# Mutating an antibody Fv against ribosomal protein uL29

Our target is large ribosomal subunit protein uL29 from Lactococcus lactis subsp. cremoris: MKLSETKSLLKDLRALSVEELTTREAELKKELFDLRFQAAAGRLENTAKLDEVKKTIARVKTVQAELNK

We start from this Fv, its heavy chain (HC) and light chain (LC) each numbered sequentially: VH: QVQLVQSGAEVKKPGASVKVSCKASGYIFIFYTIHWVRQAPGQGLEWVGWINPLTDRTFYAQKFRGRVTMTRDTSISTAYMELSRLRSDDTAVYYCARAPLLGVDTSNWFDPWGRGTLVTVSS VL: QAVLTQPPSVSGAPGQRVTISCTGSSSNIGAGFPVHWYQQLPGTAPKLLIYENNKRPSGVPDRFSGSKSGTSASLAITGLQAEDEADYYCQSVDGSGSGAVFGGGTQLTVL

All the structures and outcomes here are computed rather than measured, so real binding may differ.

## Round 1: HC P100M+L101R

Against the target, P100M+L101R makes for a better predicted binder. Both positions sit in CDR-H3. HC Leu101 only grazes target Glu27, Leu28 and Glu31, whereas arginine settles against Glu27, plausibly suiting this acidic patch. HC Pro100 has no steady contact, and methionine just brushes target Arg24, while HC Tyr32 loses its hydrogen bond there. We can't divide the credit, and both mutations enter our baseline, the best design so far.

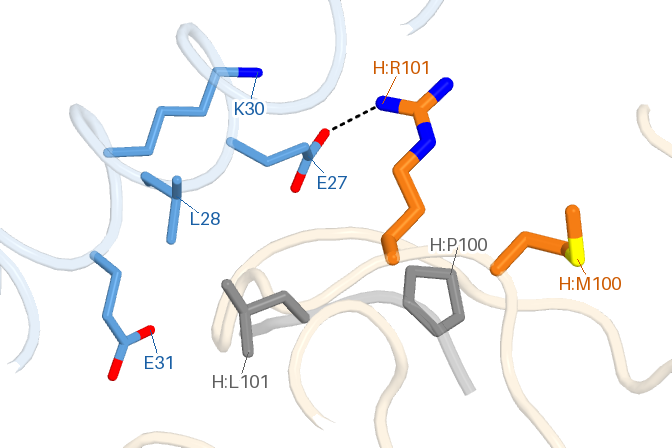
HC P100M+L101R near target Glu27, Leu28, Lys30 and Glu31, with old side chains gray, new ones orange and target residues blue. In every panel, a dashed line is a polar contact in that particular model; the discussion ignores those that don't recur across predictions.

## Round 2: HC G103R

With G103R in place, the binder is predicted to match the baseline. In CDR-H3, HC Gly103 skims target Glu27. Arginine lies against target Lys30 and Glu31 and hydrogen-bonds to the Lys30 backbone, but HC Arg57 comes away from target Leu35 and Lys49. Perhaps gain and loss cancel. We keep glycine.

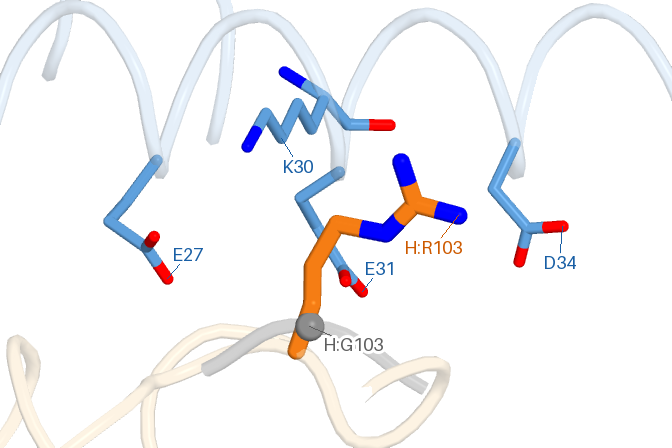
HC G103R with target Glu27, Lys30, Glu31 and Asp34.

## Round 3: HC R57K+R101L

The R57K+R101L variant, modelled with the target, is seemingly a weaker binder. HC Arg57, in CDR-H2, forms salt bridges with target Glu31 and Asp34 and rests against Leu35 and Lys49. Lysine keeps only the Asp34 bridge, and HC Leu101 hardly reaches target Glu27. Either loss could matter, and the baseline stands.

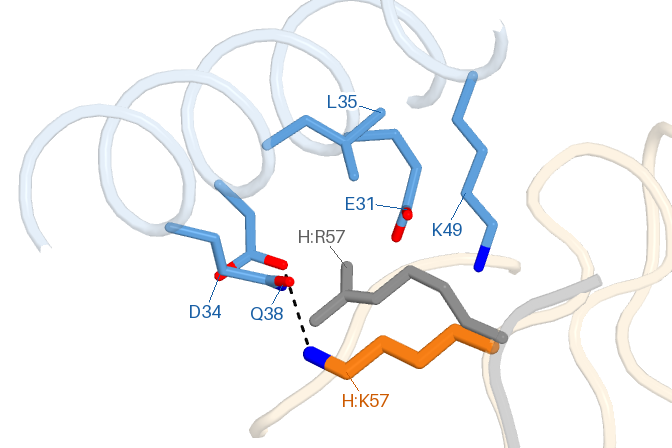
HC R57K with target Glu31, Asp34, Leu35, Gln38 and Lys49.

## Round 4: HC I30W+Y32R

A quick look at I30W+Y32R: it seems to hurt predicted binding badly. In CDR-H1, HC Ile30 normally leans on target Leu9, and HC Tyr32 on target Arg24. Tryptophan may be too bulky, and arginine may repel Arg24, but the mutant can't be placed reliably, so these are guesses. We take neither.

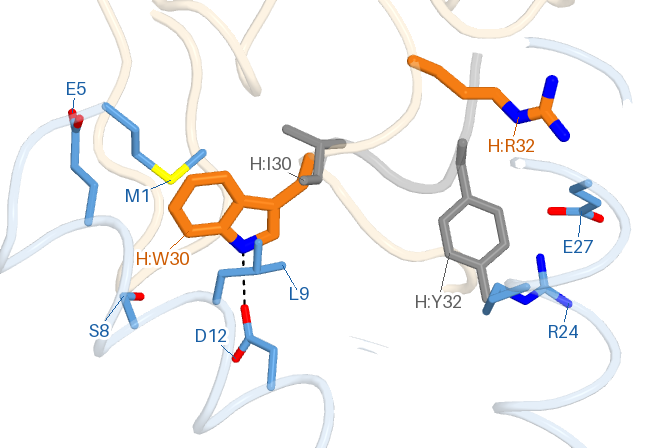
HC I30W+Y32R with target residues including Leu9, Asp12 and Arg24.

## Round 5: HC N52D

When N52D is introduced into the baseline, predicted binding declines. HC Asn52, in CDR-H2, hydrogen-bonds to target Glu31. Aspartate has nearly the same shape but puts a negative charge beside that glutamate, so repulsion is the likely problem. HC Arg57 also loses its salt bridge to target Asp34. Asparagine stays.

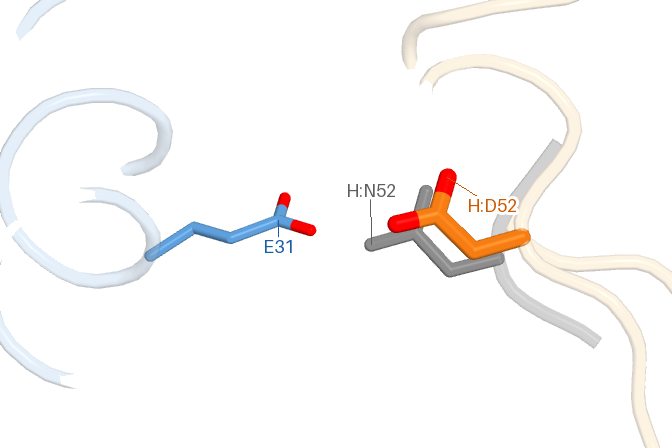
HC N52D beside target Glu31.

## Round 6: HC R57N

With R57N, this binder is expected to grip the target about the same. The salt bridges to target Glu31 and Asp34 go, but HC Asn57 touches and hydrogen-bonds to target Lys49, and HC Tyr32 regains its hydrogen bond to target Arg24. Those gains may compensate, so a positive charge here appears dispensable. The baseline keeps arginine.

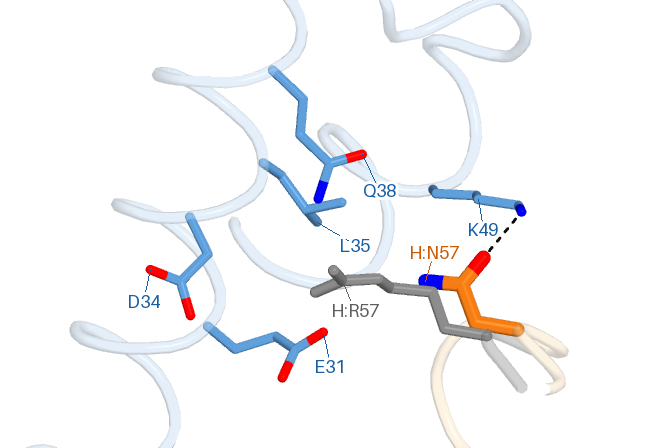
HC R57N with target Glu31, Asp34, Leu35, Gln38 and Lys49.

## Round 7: HC F31L

Against the target, F31L makes for a better binder, as modelled. In CDR-H1, HC Phe31 contacts target Leu13 and Arg24. Leucine instead nestles against Arg24 and Leu28, and gains a backbone hydrogen bond to Arg24. Backbone hydrogen bonds also appear from HC Met100 to target Arg24 and from HC Gly103 to target Glu31, though HC Ser75 loses its bond to target Glu5. The smaller side chain may let the loops seat more snugly. We carry F31L forward.

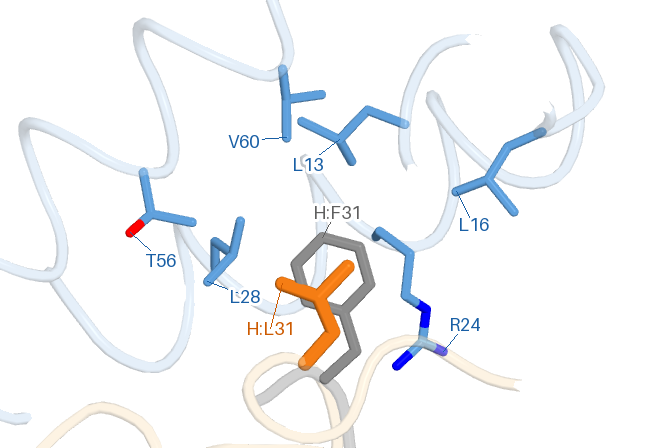
HC F31L with target residues including Leu13, Arg24 and Leu28.

## Round 8: HC R101L+G103R

With R101L+G103R in place, the binder is predicted to underperform the baseline. HC Leu101 still meets target Glu27, but without a complementary charge. HC Arg103 gives up glycine's backbone bond to target Glu31 and sits against the positive target Lys30, while HC Val104 leaves target Asp34. G103R alone is neutral in round 2, but now it has that bond to lose, so either mutation could be responsible. We keep neither.

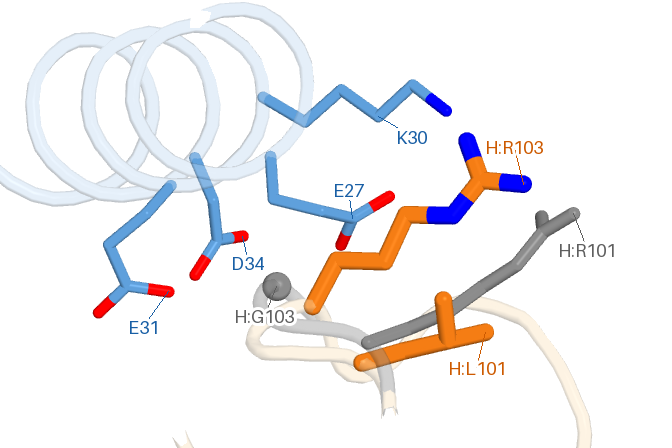
HC R101L+G103R with target Glu27, Lys30, Glu31 and Asp34.

## Round 9: HC M100P+V104I

The M100P+V104I variant, modelled in the complex, looks like a stronger binder. The restored HC Pro100 keeps the backbone bond to target Arg24, and HC Ile104, also in CDR-H3, lies against target Asp34 just as valine does. HC Thr55 regains contact with target Glu31, but otherwise the contacts explain little. Proline might stiffen the loop, or isoleucine fill more space. Both join the baseline.

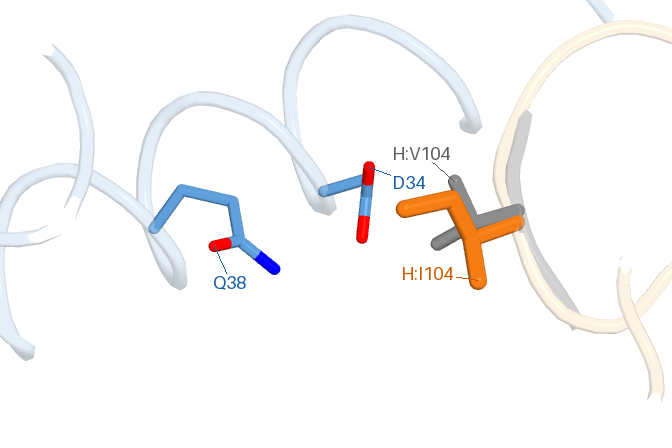
HC V104I with target Asp34 and Gln38.

## Round 10: HC R101L+I104P

A quick pass on R101L+I104P: it seems to hurt computed binding. HC Arg101 by now forms a salt bridge with target Glu27, where leucine offers only a backbone hydrogen bond. HC Pro104 loses touch with target Asp34, and the backbone bonds from HC Leu31 and Pro100 to target Arg24 disappear. New hydrogen bonds elsewhere apparently don't make up for this, and the baseline stands.

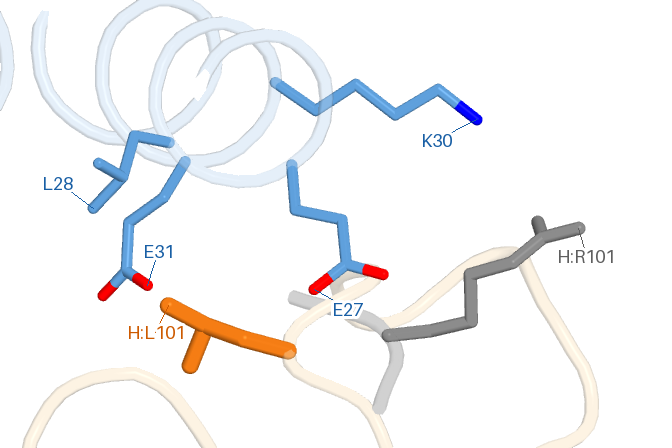
HC R101L with target Glu27, Leu28, Lys30 and Glu31.

## Round 11: HC I30V+P100Y

When I30V+P100Y goes into the baseline, predicted binding holds steady. HC Val30 meets target Met1 instead of Leu9. HC Tyr100 keeps the backbone bond to target Arg24 and adds contact with Thr23, but HC Arg101 loses its salt bridge to target Glu27. It looks like an even trade, and we adopt neither mutation.

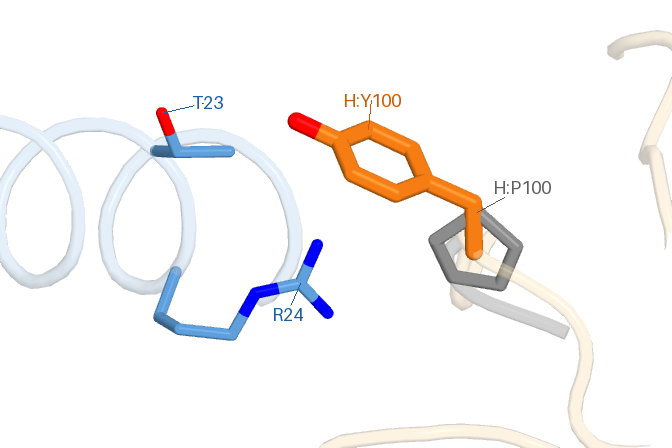
HC P100Y with target Thr23 and Arg24.

## Round 12: HC T55K

With T55K, this binder is expected to grip the target far worse. HC Thr55, in CDR-H2, hydrogen-bonds to target Glu31 and tucks against Glu31 and Lys49. With lysine the antibody adopts a different pose, where HC Lys55 meets target Ala15 and Leu16 and forms a salt bridge with Glu20. A long, positive side chain probably fits poorly beside target Lys49. Threonine stays.

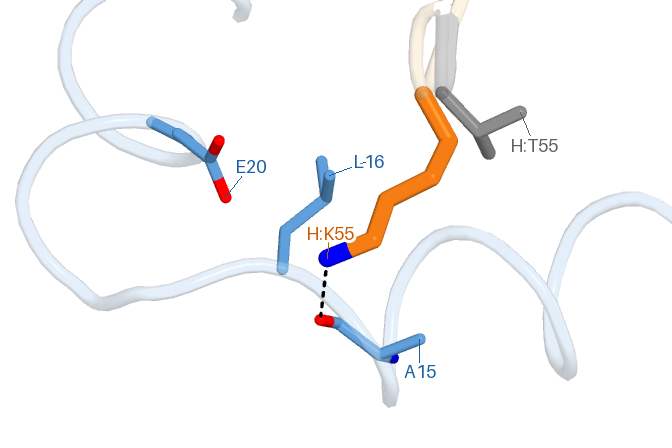
HC T55K with target Ala15, Leu16 and Glu20, the old binder laid onto the new pose.

## Round 13: HC P100H+I104G

Against the target, P100H+I104G makes for a far worse predicted binder. HC His100 only brushes target Arg24, losing the backbone bond, and HC Gly104 trades contact with target Asp34 for a glancing touch on Glu31. CDR-H1 loosens too, with HC Ile28 leaving target Leu13 and Leu16. Since position 100 accommodates methionine and tyrosine, we might suspect the glycine, but nothing isolates it. We drop both.

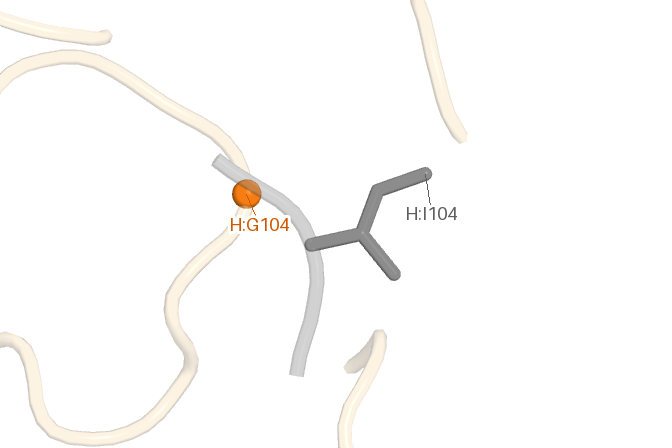
HC I104G, the old binder laid onto the new pose, with no target residue near enough to draw.

## Round 14: HC I30V

With I30V alone in place, the binder matches the baseline in the prediction. Valine is a carbon smaller than HC Ile30 and only grazes target Leu9, while HC Leu54 picks up target Glu52. Close contact with Leu9 thus seems optional. We keep isoleucine.

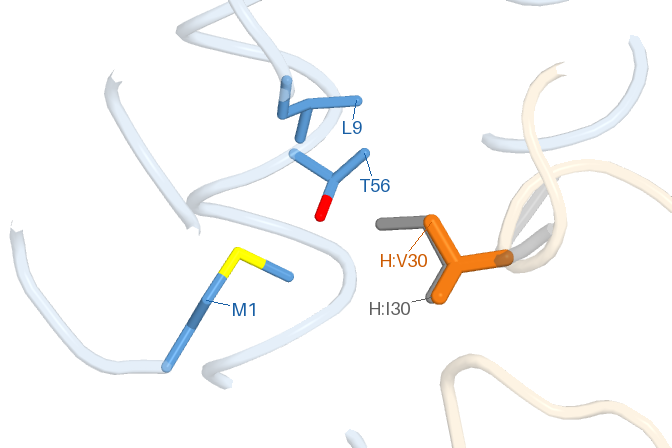
HC I30V with target Met1, Leu9 and Thr56.

## Round 15: HC R57V+G103R

The R57V+G103R variant, as modelled, is seemingly a much weaker binder. The pose shifts: HC Val57 retains only target Lys49, and HC Arg103 finds no steady partner, forfeiting the backbone bond to target Glu31. Unlike asparagine, valine can't replace the salt bridges with a side-chain hydrogen bond, and loosening Glu31 from both loops may be too much. The baseline stands.

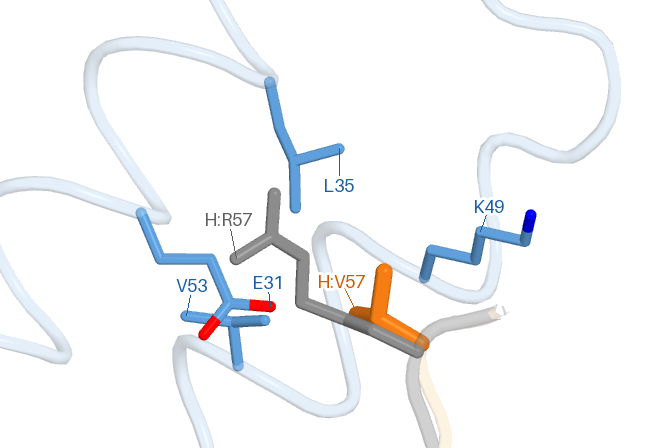
HC R57V with target Glu31, Leu35, Lys49 and Val53, the old binder laid onto the new pose.

## HC F31L+L101R+V104I

Our best design comes from round 9. It carries HC F31L+L101R+V104I with the LC unchanged, has a confidently modelled interface, and is predicted to bind far better than the start.

Here is its sequence: VH: QVQLVQSGAEVKKPGASVKVSCKASGYIFILYTIHWVRQAPGQGLEWVGWINPLTDRTFYAQKFRGRVTMTRDTSISTAYMELSRLRSDDTAVYYCARAPRLGIDTSNWFDPWGRGTLVTVSS VL: QAVLTQPPSVSGAPGQRVTISCTGSSSNIGAGFPVHWYQQLPGTAPKLLIYENNKRPSGVPDRFSGSKSGTSASLAITGLQAEDEADYYCQSVDGSGSGAVFGGGTQLTVL

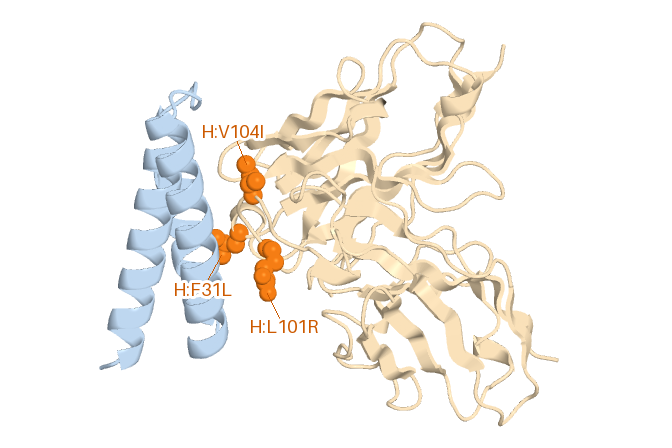
The final complex, target pale blue and binder pale orange, with the HC F31L+L101R+V104I side chains as orange spheres.

So what does this target want? The predictions favor an interface carried by the HC loops. Hydrophobic HC Ile28 covers target Leu13 and Leu16, and HC Leu54 covers target Val53 and Thr56. At HC 31, leucine is preferred to phenylalanine, joining HC Tyr32 and the backbone of HC Pro100 around target Arg24.

Along the target's acidic Glu27, Glu31 and Asp34, they favor neutral hydrogen-bonding side chains at HC 52 and 55, arginine or asparagine at HC 57, and arginine at HC 101, although that position is never changed alone. HC Leu102, Gly103 and Ile104 complete the fit through close packing and backbone hydrogen bonds.

They disfavor aspartate at HC 52 and lysine at HC 55. With less certainty, because the mutations come in pairs, they also argue against leucine at HC 101, glycine or proline at HC 104, and the combinations HC I30W+Y32R and R57V+G103R.